Our target is a DUF5675 domain-containing protein from an unclassified member of the Ackermannviridae, a family of bacteriophages. The sequence we work with may be just one domain of it.

Target sequence: MELELVSKRVVDGATLGDFYVDGEWVGFTLEDGPEGPEGKIDGKTRIPRGRYPIKFREVLSGKTKQYRNKAKYSSFFTWHLELQDVPNYEYVYIHAGNTPEHTLGCILVGYTQEWDKAFVGRSGDCFSAIYKRVQQALVDGDEVWITVQ

The site is largely made of loops, with a few helical residues, and mixes charged and polar side chains with exposed backbone and an aromatic ring. Facing it is a minibinder of 82 residues.

Starting binder: QTAKERFLKAAKTFYEMRKERGGVDLSELKEAIELAEKGQITKAQFKKVMEKTLAAIKGIDLDMEEFAENLIDDLDAIKNFQ

Backbone model:
């Protein structure tokens, strides 16, 4: 399974883009802003552009428990989807959220966006749809890769 | 940047965006954000204001309803709010 994040623009220090699963558009993305002359700034800098494996993170973290207990996700959510081998980043997920303050290097997804806002909407529904497809691929033993460009 | 600082920045973004859409009184939320910046409001008090705000927008604005729900979840996760 091939995921693709295509960066489109920077708005208010956030990166907005498009998300594809096996060539099909499945939603919008929100990331932190690009690296500036000072390099990586913790909590404010997007991950390096590149190609990363995706695997389950099989750890009962507080965030894993939160998602498992939320009615919106509890029927299907097992483990976070984690990007592997991201230089100088740990715990990089694809997850739900609306603004850059939620990202911390993660990739947020949503069905709606505002042209001039660092925002994605209907993130929970978009995340749920993407999660179920990727989850099924991983459970079936398929490799899942994301290209972040 | 602390978890509280990130939360309050997101709460301000919510306030400004919802204010632009109009039709809902956000004065209690604005005051709660200002008090939280001064350490003058508890987590429980702030949460009550957030829940009241969510109730006022429920069924009117799906994107902002989701945003408010996510903010409440973020607030619950903060241990040392005040």

Helix 1 of the binder lies along target E101, E114 and K117, while helix 4 meets the region around target N98, F119 and R122. Each variant is made from the best design so far, the incumbent, and compared with it. All the structures and binding outcomes we will see are computed, and none has been measured.

## Variant 1: N70A

We begin in binder helix 4 with N70A, which is predicted to bind more weakly. N70 hydrogen-bonds to target N98, and alanine has no side-chain amide to do that job. The variant cannot be placed confidently on the target, so the missing bond is only a likely explanation. We keep the starting design.

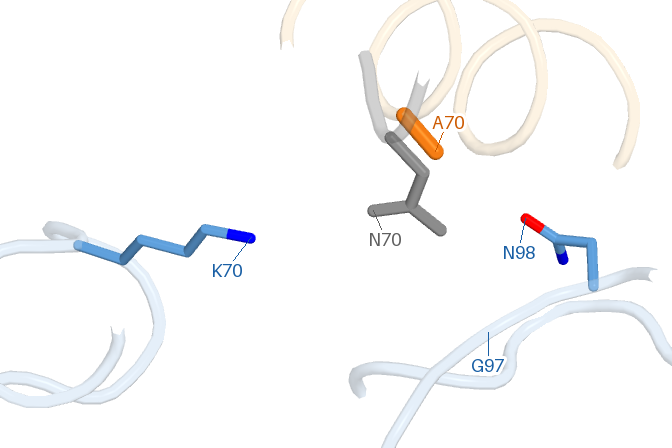
N70A near target K70, G97 and N98, with the old side chain in gray, the new one in orange and target residues in blue. Each close-up shows one of several predicted models, with close polar atoms joined by dashes; the description keeps to bonds found in a majority of the models.

## Variant 2: D74N

One turn along, D74N leaves predicted binding about the same. The aspartate hydrogen-bonds to target H102. Asparagine keeps that bond, rests against the histidine and also bonds to target E101. Elsewhere, binder R6 gains contacts with target G43 and P100, while binder D63 loses its contacts with target G121 and R122. The charge at 74 seems dispensable, but the incumbent stays.

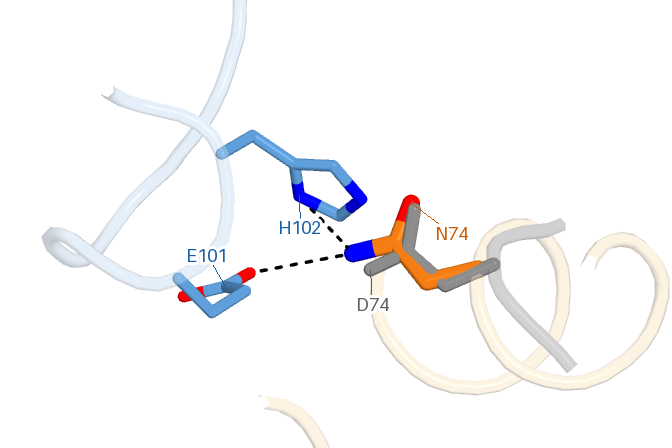
D74N beside target E101 and H102.

## Variant 3: K9Q and E66L

Together, K9Q and E66L are expected to reduce affinity sharply. In helix 1, K9 forms a salt bridge with target E101, which neutral glutamine cannot do. In helix 4, E66 pairs with target K72 and hydrogen-bonds to target N98 and the backbone of R122, S123 and G124. A carboxylate suits such a cluster of donors, whereas leucine offers them nothing. We have no reliable pose, and either change could contribute.

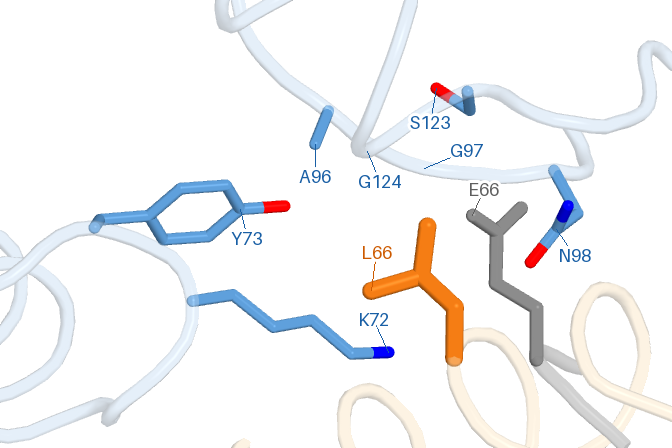
E66L among target K72, N98, S123 and G124.

## Variant 4: K9G, A10L, D63E and F67V

This combination is predicted to bind far more weakly. Binder K9 and A10 both lie against target E101; glycine removes the charge, and leucine adds bulk. D63 hydrogen-bonds to target T112 and the R122 backbone, a geometry that longer glutamate may not match. F67 rests on target N98, T99 and F119, which valine would struggle to cover. With the variant's placement uncertain, we cannot rank these explanations.

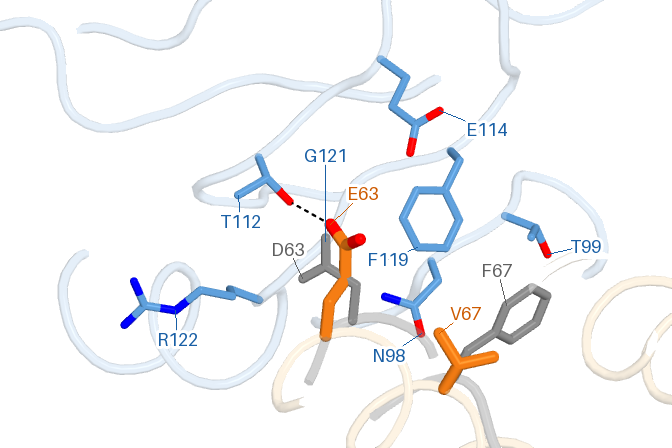
D63E and F67V near target N98, T99, T112, F119 and R122.

## Variant 5: Q1R, E20R, D63F and N70D

With these changes, predicted binding is weaker. Binder Q1 only grazes target K44. E20R turns the salt-bridge partner of target K117 into a like charge, D63F removes the group that bonds to target T112, and N70D replaces the amide facing target N98 with an acid. No dependable pose emerges to tell us which matters.

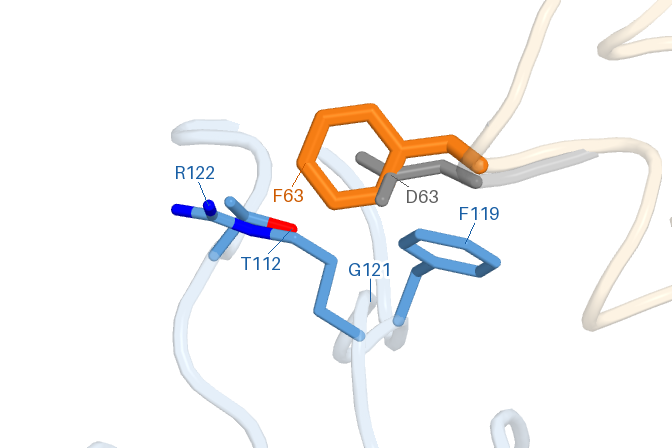
D63F near target T112, F119, G121 and R122, with the variant overlaid on the earlier design's pose.

## Variant 6: R21N and E66R

The pair R21N and E66R is predicted to diminish binding greatly. In helix 1, R21 forms a salt bridge with target E114, and asparagine is both shorter and neutral. At 66, arginine would bring a positive charge toward target K72 and hydrogen-bond donors toward a site that appears to need an acceptor. That is chemical inference, since the binding mode is unresolved.

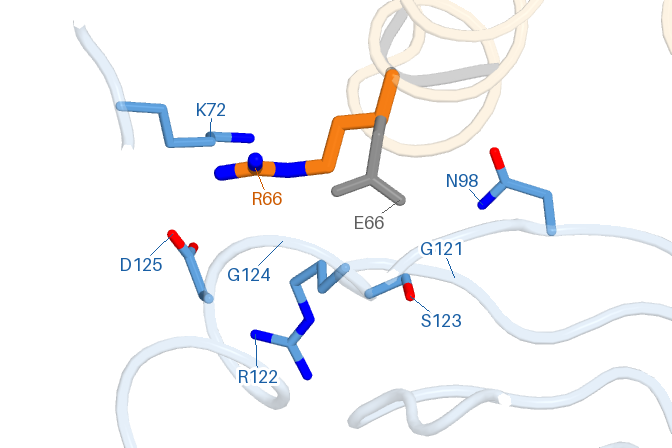
E66R near target K72, N98 and R122 to G124, with the variant superimposed on the earlier design's pose.

## Variant 7: M17D and E66A

For M17D with E66A, predicted binding is much weaker. M17, in helix 1, lies against target E114, K117 and F119, and aspartate would swap that flexible, nonpolar surface for a charge near E114. Alanine at 66 cannot make the glutamate's hydrogen bonds. The model finds no convincing placement, and the two effects remain entangled.

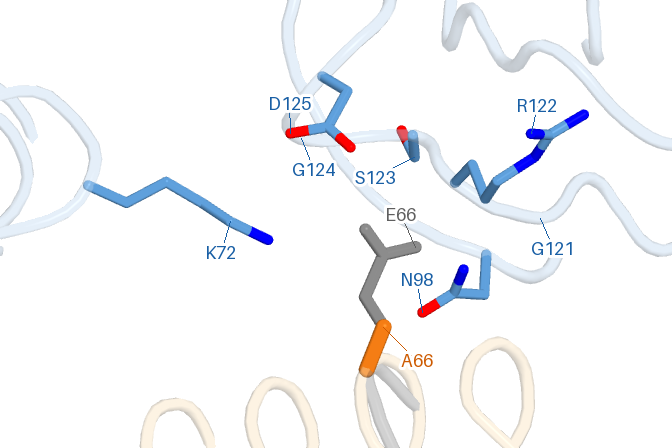
E66A near target K72, N98 and R122 to G124, with the variant set onto the earlier design's pose.

## Variant 8: A10V and E66R

Combining A10V with E66R is expected to reduce affinity severely. Valine may crowd target E101, where binder A10 sits, and there is again no trustworthy pose. But notice the pattern: every variant that removes the acid at 66 fares far worse, whatever accompanies it. That points to the carboxylate, although its removal is never tested alone. The starting design is still the incumbent.

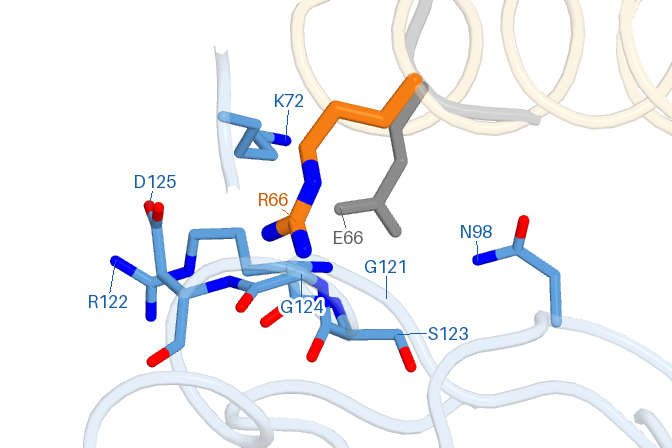
E66R beside target K72, N98, S123 and G124, with the variant overlaid on the earlier design's pose.

## Variant 9: V49A and I60K

The variant carrying V49A and I60K is predicted to bind more tightly. Position 49 is in binder helix 3 and position 60 in a loop, and neither has a lasting contact with the target before or after. The contacts do not explain the gain, nor can we assign it to one change. Both carry forward in the new incumbent.

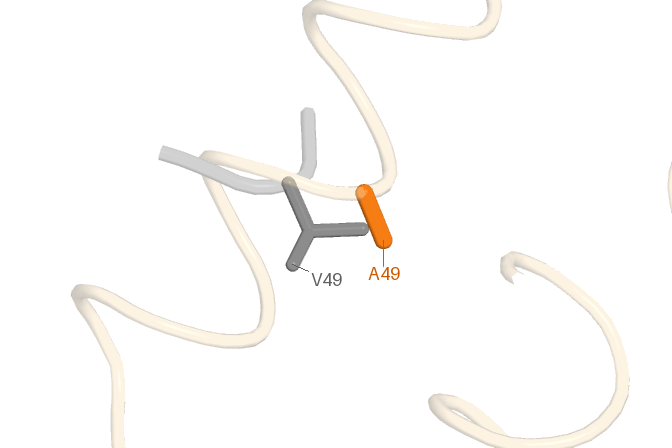
V49A, with no target residue near enough to draw.

## Variant 10: K9Y and D63N

K9Y with D63N is predicted to diminish binding. Tyrosine still leans on target E101, but the salt bridge is gone. Asparagine at 63 keeps the hydrogen bond to target T112 and the contact with F119, yet loses the bond to the R122 backbone and no longer nestles against T112 and G121. Each change gives up a charge, and either may be costly.

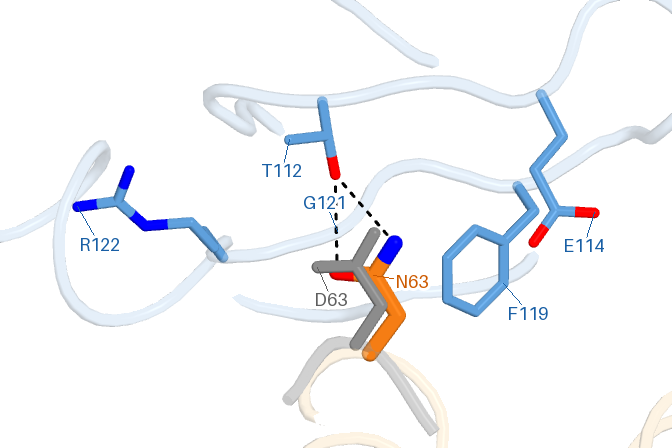
D63N among target T112, F119, G121 and R122.

## Variant 11: Q45E

Q45E, in binder helix 3, is expected to leave affinity essentially unchanged. Neither side chain holds a contact with the target, so the added charge presumably has little to act on. We do not carry it forward.

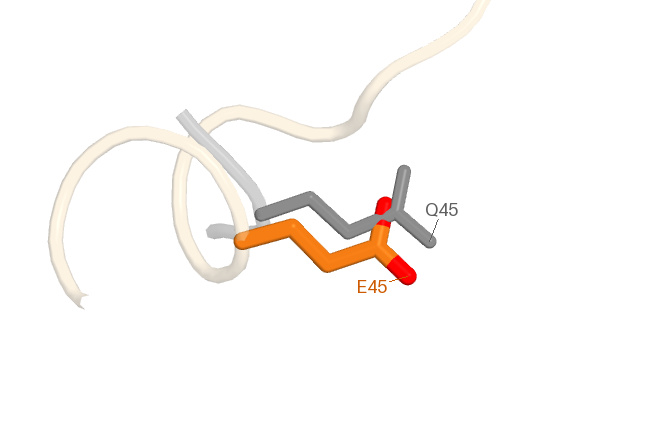
Q45E, with no target residue within drawing distance.

## Variant 12: E20A and F67M

Predicted binding is weaker with E20A and F67M. Alanine gives up the salt bridge to target K117. Methionine touches the same target residues as phenylalanine, N98, T99 and F119, though a flexible chain may fit them less snugly than a flat ring. The salt bridge is the visible loss, but this pair cannot show that it is the cause.

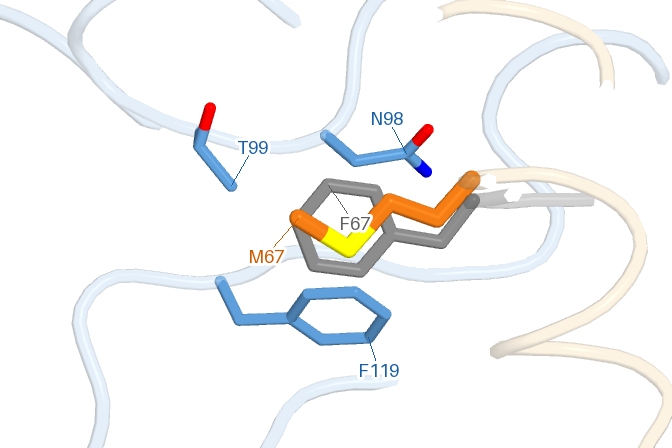
F67M against target N98, T99 and F119.

## Variant 13: D63P

On its own, D63P is predicted to bind more weakly. Proline keeps only the contact with target F119, losing the hydrogen bonds to T112 and the R122 backbone, and it may also strain binder helix 4. Alongside the variants with glutamate, phenylalanine and asparagine here, this suggests that a short acid suits the position.

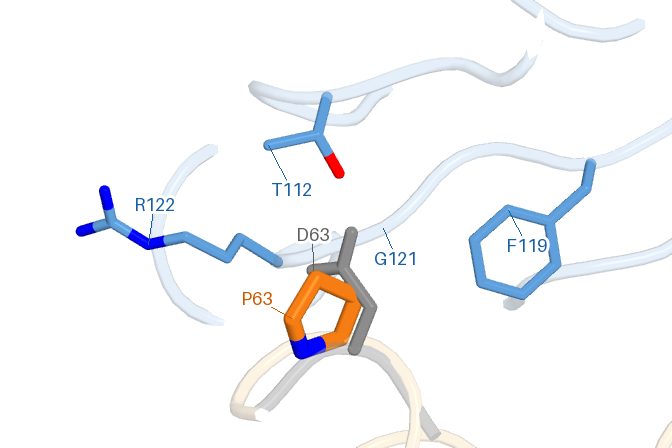
D63P near target T112, F119, G121 and R122.

## Variant 14: E66D

The single change E66D is expected to enhance affinity. Aspartate preserves the hydrogen bonds to target N98 and the backbone of R122, S123 and G124. It also makes a salt bridge to target K72, which E66 had in the starting design but lacks in the incumbent.

Around it, binder L62 now rests on target R122, binder E69 pairs with target K72, and binder D73 makes a backbone hydrogen bond with target Q66. The shorter side chain may draw helix 4 closer while keeping the carboxylate in place. This becomes the incumbent.

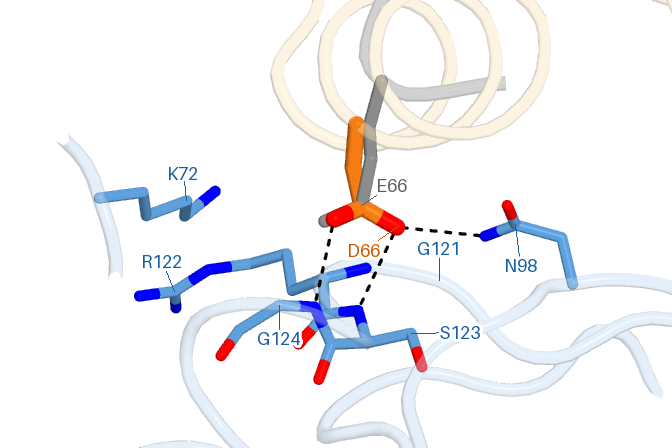
E66D among target K72, N98, R122, S123 and G124.

## Variant 15: R21Q, L62W, F67Y and L71I

This set is predicted to bind much more weakly. R21Q removes the charge paired with target E114. L62W puts a large ring against target R122, and F67Y adds a hydroxyl where the ring meets target N98, T99 and F119. Binder L71 has no regular target contact. Crowding along helix 4 is plausible, but without a credible pose we cannot single out a cause.

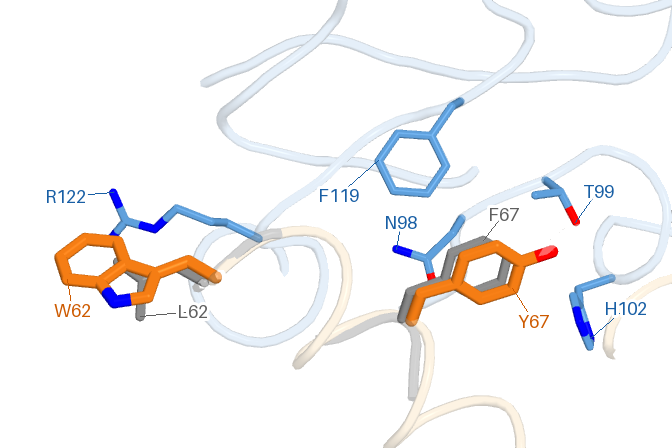
F67Y and L62W near target N98, T99, H102, F119 and R122.

## Variant 16: D66E and L71A

D66E with L71A is expected to reduce affinity. Glutamate keeps the hydrogen bonds but loses the salt bridge to target K72. Also gone are the contacts of binder L62 with target R122 and binder E69 with target K72, along with the packing of binder D63 on target T112. This largely mirrors variant 14 and supports the shorter acid, although L71A, which stays clear of the target, could contribute.

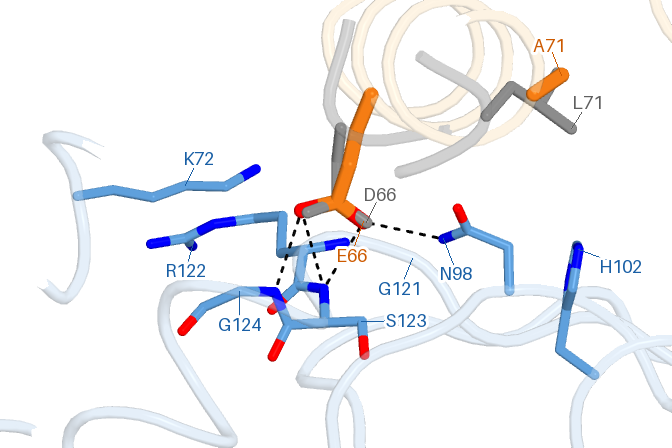
D66E and L71A, with target K72, N98, H102 and R122 to G124.

## Variant 17: E16D, R18L, E31A and A77S

These changes are predicted to boost binding. Positions 16 and 18 are in binder helix 1, 31 in helix 2 and 77 in helix 4. None keeps a contact with the target before or after, so any effect is presumably indirect, and no one change can take the credit. All carry forward.

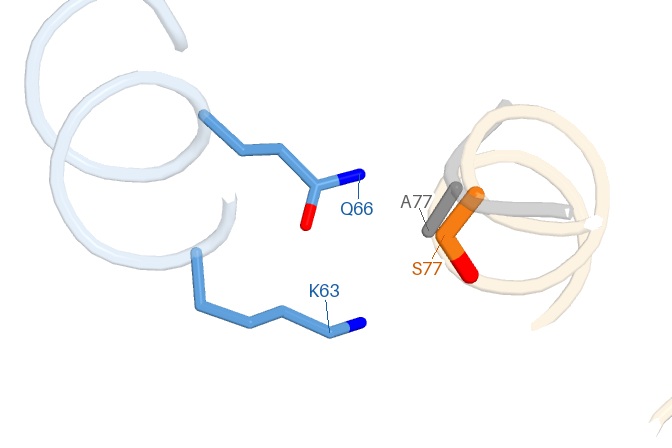
A77S near target K63 and Q66.

## What this target wants

Variant 17 is the best design overall. It carries E16D, R18L, E31A, V49A, I60K, E66D and A77S, has a confidently modelled interface, and is predicted to bind far more tightly than the starting design.

Final binder: QTAKERFLKAAKTFYDMLKERGGVDLSELKAAIELAEKGQITKAQFKKAMEKTLAAIKGKDLDMEDFAENLIDDLDSIKNFQ

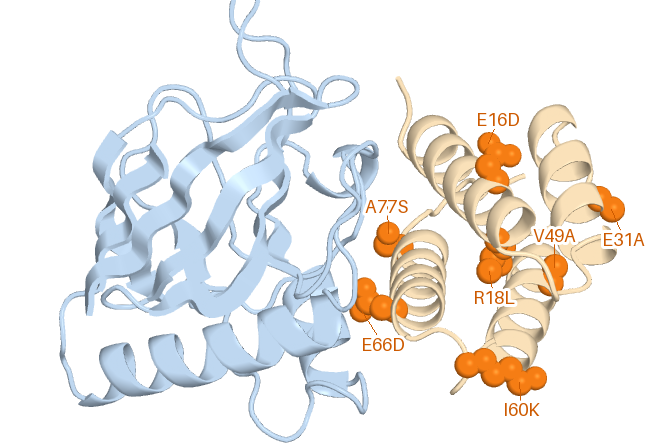
The final complex, with the target in pale blue, the binder in pale orange and side chains that differ from the start as orange spheres.

The predictions favor an interface centered on binder helix 4. Above all they favor a short acid at 66, bonding to target N98 and the backbone of R122 to G124; in the final model, binder E69 supplies the salt bridge to target K72. They also favor aspartate at 63, against target T112 and F119, and asparagine at 70, facing target N98. Position 74 accepts either aspartate or asparagine beside target H102.

Other preferences are less certain, because those positions change only in combination. The favored designs keep F67 over target N98, T99 and F119, M17 against target K117 and F119, and a small A10 beside target E101. They also keep complementary charges along helix 1: binder K9 with target E101, binder E20 with target K117, and binder R21 with target E114.

The predictions argue against a nonpolar or positive side chain at 66, proline at 63 and alanine at 70, and more tentatively against stripping those helix 1 charges or adding bulk at 10, 62 and 67. Positions away from the interface are worth exploring, but the modelled gains there come with no contact to explain them.